# Shaping a minibinder for a WYL domain protein

The target is a WYL domain-containing protein from Bacillaceae, possibly just one domain of it. Its binding site spans several strands and their neighboring loops and helices.

Target sequence: MKATNGRYNLDKQFMLSHDGALYKVKPLALTWAHDFYYLIAYYFEANEIRHYRIDRMRNVQGTEESFTYEAFDVGQYVQSTFNMFAGQADWIKIRFKNELVNVIIDKFGHGVDIQKDGEGHFILSAKGIVSTGLVNWVLNFGSQAEVVQPNALRERVQQEVENMYRLYVAEKAEAVD

Starting minibinder, 75 residues: DDDDDDDYDRRVLRKLRRLMEEAERESGDNSKDRAVLEMLFRGLVKLVANRSRFESRSLNEPGEEIPIIEIQLED

None of these binders has been made or tested, so all structures and binding effects are predictions. Each trial changes the template, the best design so far, and is judged against it. Changes come in groups, which limits what can be pinned on any one. Residues belong to the binder unless marked as the target's.

## Trial 1

What happens with aspartate in place of Leu47, lysine in place of Glu55, phenylalanine in place of Glu65 and isoleucine in place of Glu74?

A large loss is predicted, so the template stays. Leu47 rests against target Leu30, Thr31 and Tyr37, a mostly nonpolar patch that probably suits a charge poorly, and Asp47 hardly reaches it. Positions 55 and 65 lose their hydrogen bonds, while Ile74 keeps most contacts.

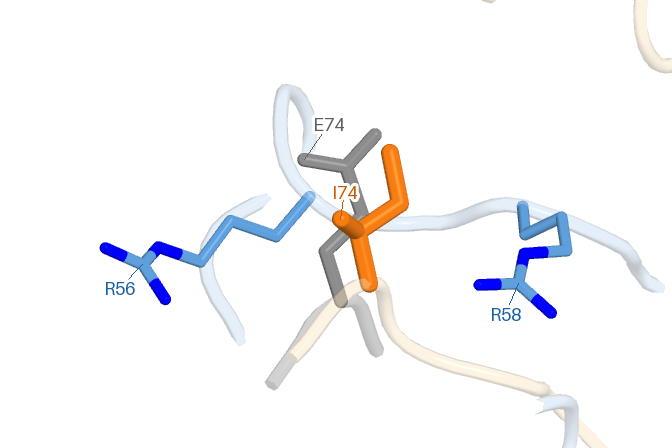
Isoleucine (orange) in place of Glu74 (gray), beside target Arg56 and Arg58 (blue). These views use one predicted model apiece and draw its polar contacts as dashes; the text follows the consensus of the predictions, so the two can differ.

## Trial 2

What about phenylalanine in place of Tyr8, lysine in place of Arg57, serine in place of Glu61 and alanine in place of Glu65?

Predicted binding is about the same, and the template stands. Phe8 keeps the aromatic packing but cannot hydrogen-bond to target Asp55, and Ala65 gives up bonds to target Ser66 and Thr68. These bonds appear dispensable.

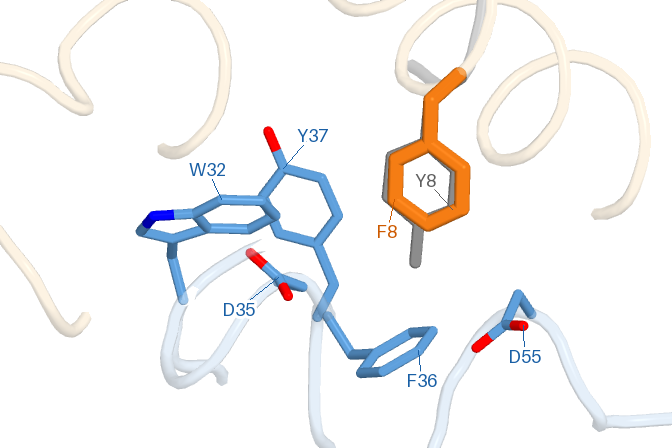
Phenylalanine in place of Tyr8, among target Trp32, Phe36, Tyr37 and Asp55.

## Trial 3

How does the binder fare with arginine in place of Lys15, lysine in place of both Pro62 and Glu70, and serine in place of Asp75?

Little difference is expected, and nothing is kept. Positions 15 and 70 hold the same contacts, despite the reversed charge at 70. Losing Pro62's packing against target Ala71 seems to cost little.

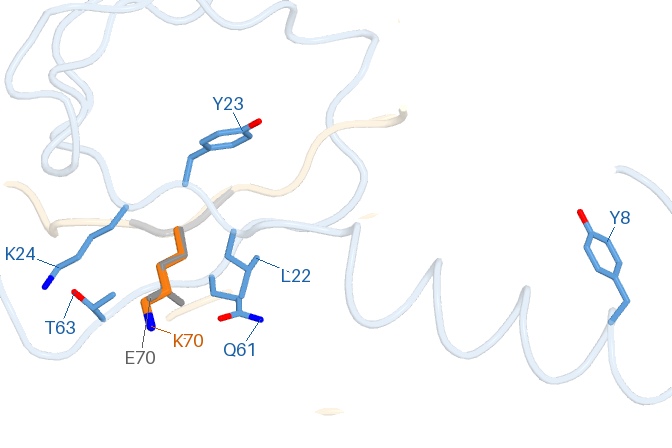
Lysine in place of Glu70, near target Leu22, Lys24, Gln61 and Thr63.

## Trial 4

What follows from isoleucine in place of Gly43, methionine in place of both Arg51 and Glu64, and glutamate in place of Pro67?

The set is expected to hurt and is dropped. Ile43 reaches target Leu30, and Glu67 bonds to the backbone of target Thr63. However, Arg51's packing against target Trp32 and hydrogen bond to target Tyr37 vanish, which may outweigh those additions.

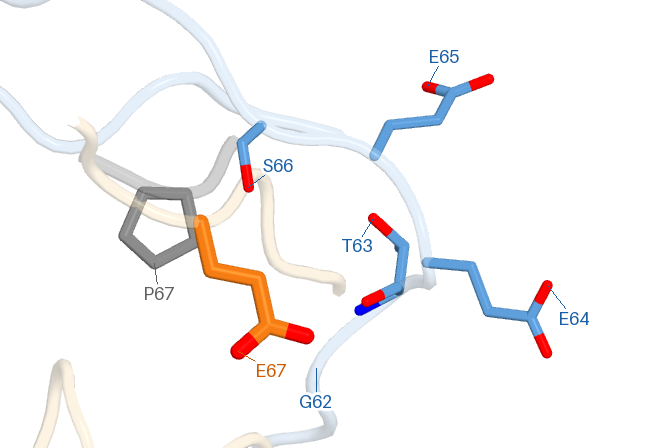
Glutamate in place of Pro67, beside target Gly62 and Thr63.

## Trial 5

What comes of valine in place of Ile66 and phenylalanine in place of Ile71?

This is a predicted gain, and it becomes the template. Val66 keeps the same partners. Phe71, on the third strand, retains target Tyr23, Tyr52 and Val60 and adds target Val25 and Met57. The ring plausibly fills this hydrophobic pocket better, though neither change is tried alone.

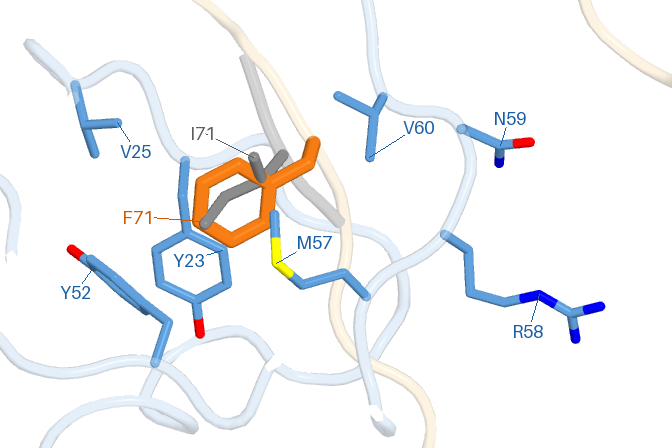
Phenylalanine in place of Ile71, among target Tyr23, Val25, Tyr52, Met57 and Val60.

## Trial 6

What about methionine in place of Leu40, tryptophan in place of Leu59, glutamate in place of Leu73 and tyrosine in place of Glu74?

These are expected to hurt badly and are discarded. Leu73 touches target Tyr23, Tyr52, Arg56 and Met57, whereas Glu73 keeps only the first, perhaps because a carboxylate resists burial. Met40 and Trp59 find new contacts, but their shapes may also strain the fit.

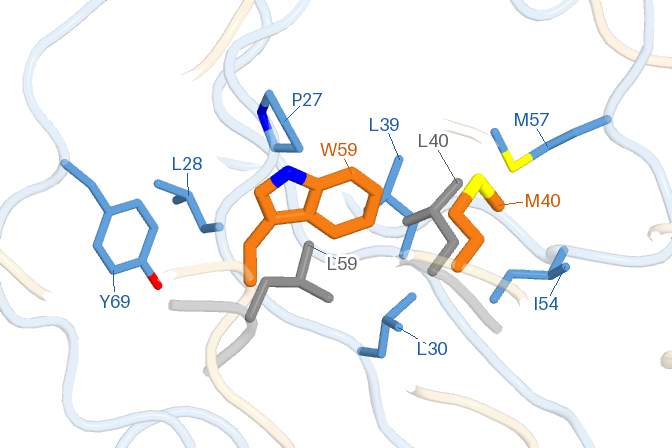
Tryptophan in place of Leu59 and methionine in place of Leu40, with target Leu39, Ile54, Met57 and Tyr69.

## Trial 7

What happens with histidine in place of Lys15, arginine in place of Lys32, threonine in place of Asp33 and alanine in place of Glu74?

Together they are expected to help, and all join the template. Arg32 trades a salt bridge with target Glu64 for hydrogen bonds to target Ser66 and the backbone of target Thr63 and Glu65. Thr33 adds a bond to target Gln61. This richer network may contribute, although His15 and Ala74 also alter bonds to the target's backbone.

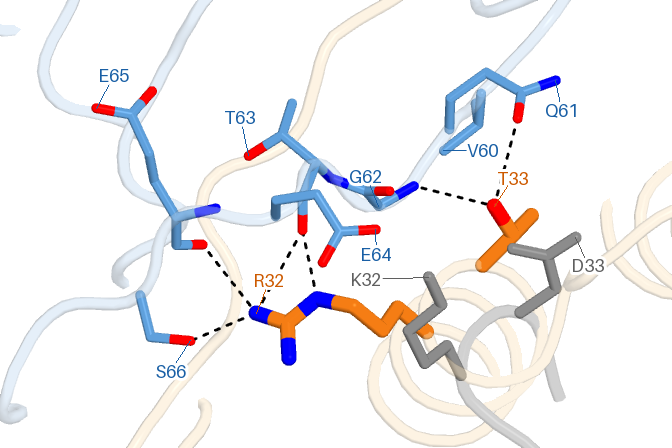
Arginine in place of Lys32 and threonine in place of Asp33, along target Val60 through Ser66.

## Trial 8

How do tryptophan in place of Val12, tyrosine in place of both Arg32 and Phe71, and leucine in place of Glu61 fare?

The predicted loss is large, and the template stays. Tyr32 lacks arginine's hydrogen bonds, and bulky Trp12 loses target Ile54. Tyr71 keeps every partner, so any penalty for burying its hydroxyl does not show in the contacts.

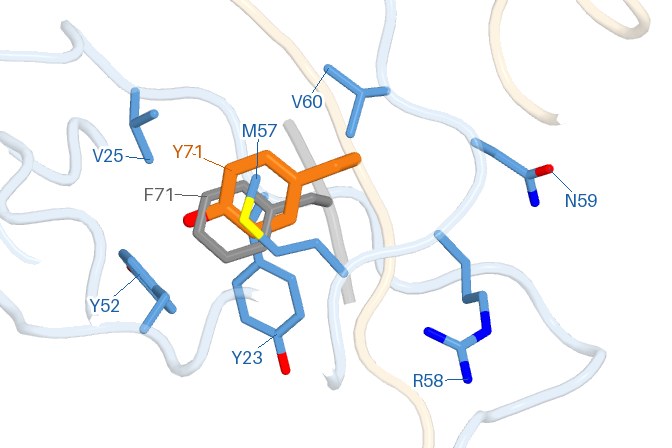
Tyrosine in place of Phe71, among target Tyr23, Val25, Tyr52 and Met57.

## Trial 9

What do aspartate in place of Glu61 and methionine in place of Glu65 do?

They leave predicted binding roughly level and are not adopted. Position 61 still only grazes target Tyr69. Met65 exchanges a hydrogen bond to target Thr68 for broader packing, apparently an even trade.

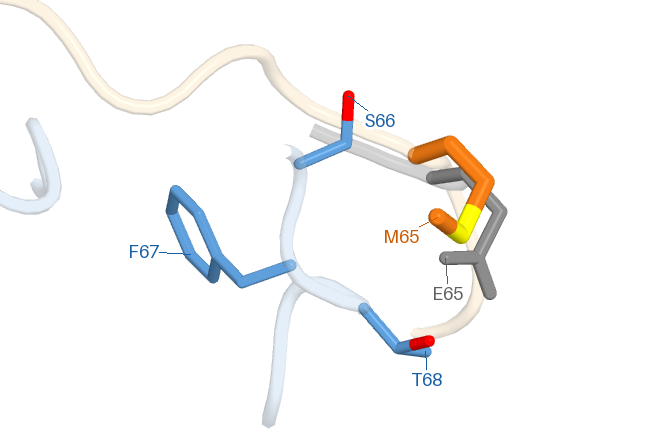
Methionine in place of Glu65, beside target Ser66, Phe67 and Thr68.

## Trial 10

What follows from isoleucine in place of Val66, methionine in place of Ile69, and tryptophan in place of both Phe71 and Leu73?

A predicted loss leaves the template as it is. Met69 adds target Leu39, but Trp71 loses target Val25 and Trp73 loses target Met57. Two tryptophans may be more than this pocket can seat.

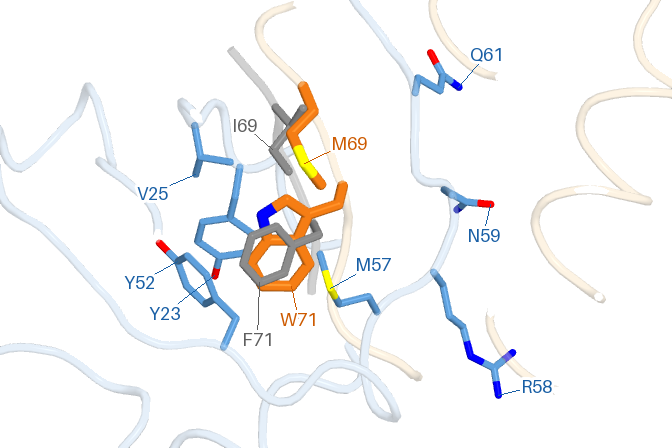
Tryptophan in place of Phe71 and methionine in place of Ile69, near target Tyr23, Val25 and Tyr52.

## Trial 11

What about valine in place of Tyr8, glycine in place of Leu19, alanine in place of Glu26 and glutamate in place of Ser56?

This group is expected to hurt and is set aside. Val8 loses target Phe36 and Asp55, Ala26 cannot bond to target Gln61, and Glu56 leaves target Thr31 and Val74 for target Ile40. Glycine may also loosen the first helix.

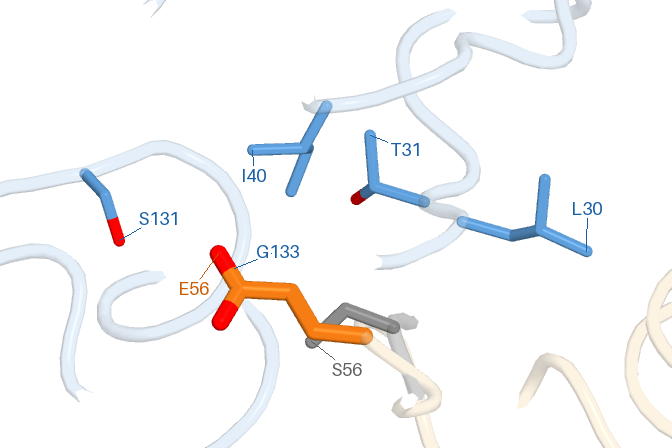
Glutamate in place of Ser56, near target Leu30, Thr31 and Ile40.

## Trial 12

What comes of tyrosine in place of Arg32, leucine in place of Glu55, aspartate in place of Ser56 and phenylalanine in place of Leu73?

The prediction is a loss, so none is kept. Phe73 adds target Arg53, but Tyr32 again forfeits hydrogen bonds. Positions 55 and 56 come away from the target strand carrying Thr31 and Trp32, suggesting that the backbone pairing frays there.

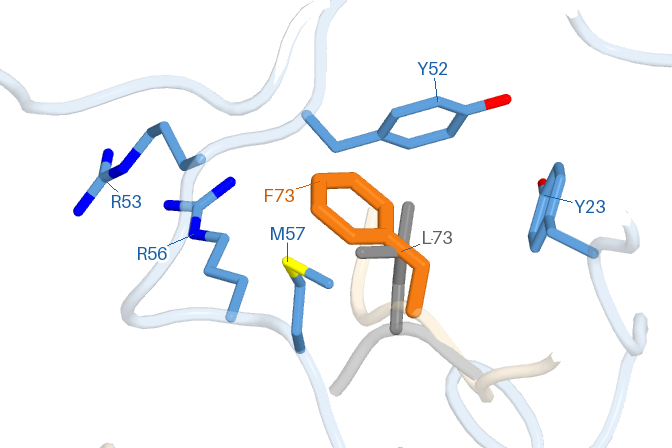
Phenylalanine in place of Leu73, among target Tyr23, Tyr52, Arg53, Arg56 and Met57.

## Trial 13

How do isoleucine in place of Asp9, proline in place of Glu65, alanine in place of Ile68 and lysine in place of Glu70 fare?

They are expected to hurt, and the template holds. Ile9 loses the hydrogen bond to target Tyr37. Ala68 keeps its backbone bonds but sheds packing against target Lys24, Glu65 and Ser66, and proline may distort the second strand. Lys70, tolerated in trial 3, is a less likely cause.

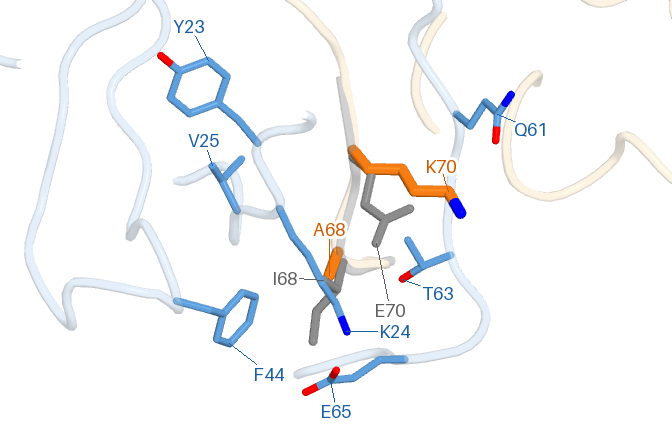
Alanine in place of Ile68 and lysine in place of Glu70, near target Lys24, Phe44 and Thr63.

## Trial 14

What happens with arginine in place of Leu44, phenylalanine in place of Leu59, alanine in place of Val66 and tyrosine in place of Ala74?

A large predicted loss rules the set out. Arg44 loses leucine's contact with target Tyr37, and Ala66 no longer reaches target Tyr69. Thinner hydrophobic packing is a plausible reason, even though Phe59 adds target Leu39.

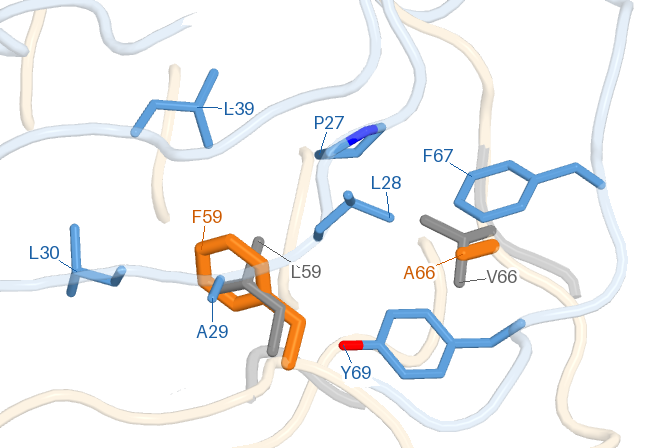
Phenylalanine in place of Leu59 and alanine in place of Val66, near target Pro27, Leu39, Phe67 and Tyr69.

## Trial 15

What do alanine in place of Leu19 and phenylalanine in place of Glu61 do?

The predicted effect is neutral, and the template remains. Both original side chains only brush the target, so there is probably little to lose, and neither replacement gains a firm contact.

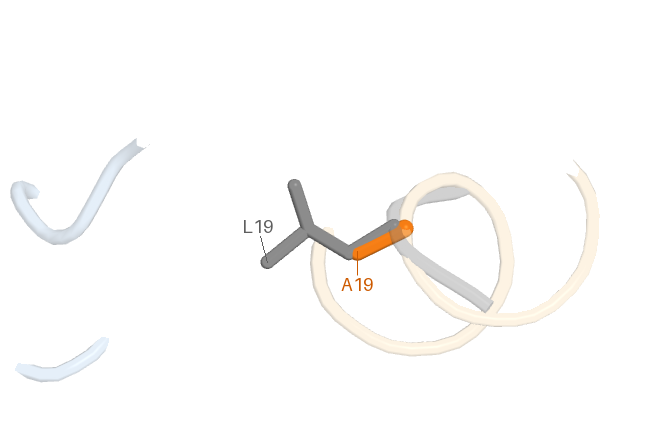
Alanine in place of Leu19, with no target residue near enough to draw.

## Trial 16

What about threonine in place of both Glu55 and Gln72, asparagine in place of Ser58 and alanine in place of Asn60?

The combination is expected to help and is carried forward. Thr55 keeps its backbone bonds and now leans on target Trp32, while Asn58 adds a hydrogen bond to target Tyr69 and packing against target Tyr69 and Val74. Thr72 swaps a bond to the backbone of target Gly20 for one to that of target Arg58, and Ala60 stays against target Tyr69. The gain may be shared among them.

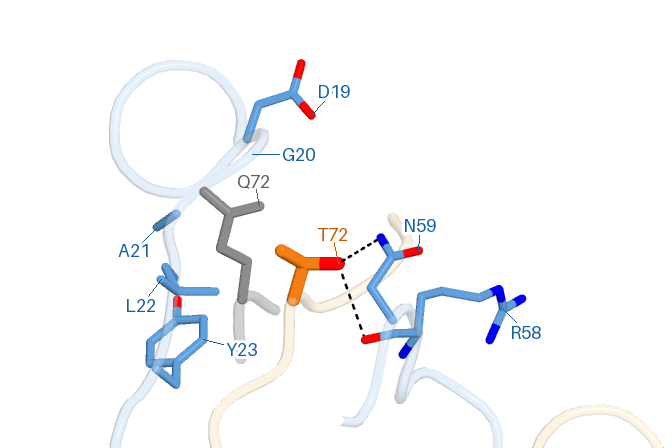
Threonine in place of Gln72, near target Gly20, Leu22, Arg58 and Asn59.

## The final design

The best design combines the changes from trials 5, 7 and 16, for a large predicted gain over the start.

Final sequence: DDDDDDDYDRRVLRHLRRLMEEAERESGDNSRTRAVLEMLFRGLVKLVANRSRFTSRNLAEPGEEVPIIEFTLAD

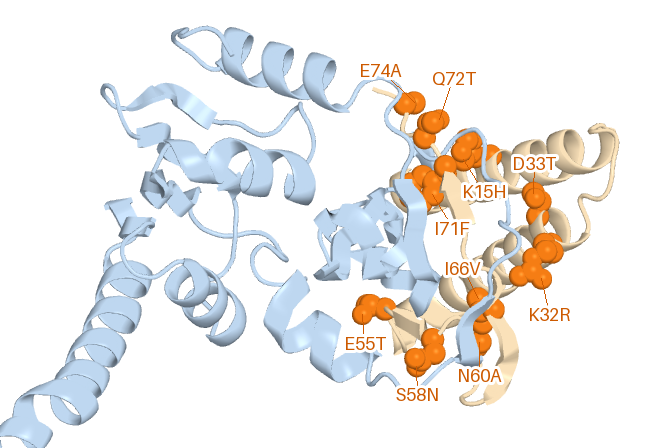
The final complex, with the target pale blue, the binder pale orange and side chains that differ from the start as orange spheres.

## What this target wants

The predictions favor a binder that pairs its backbone with the target's along much of positions 55 to 74, anchored by hydrophobic side chains: Leu59, Val66, Ile68, Ile69, Phe71 and Leu73. The last two share the pocket around target Tyr23, Tyr52 and Met57.

On the helices, they favor an aromatic ring at 8 and aliphatic residues at 12, 44 and 47 around target Tyr37, with Asp9 and Arg51 hydrogen-bonding to it. Hydrogen-bonding side chains at 15, 32, 33, 58 and 72 accompany the predicted gains, while positions 61, 65 and 70 tolerate some variety.

The predictions disfavor designs with charge at 44, 47, 56 or 73, tyrosine at 32 or 74, rings at 59, tyrosine or tryptophan at 71, or alanine at 66 or 68. Each of these appears only alongside other changes, so treat them as cautions rather than proven causes.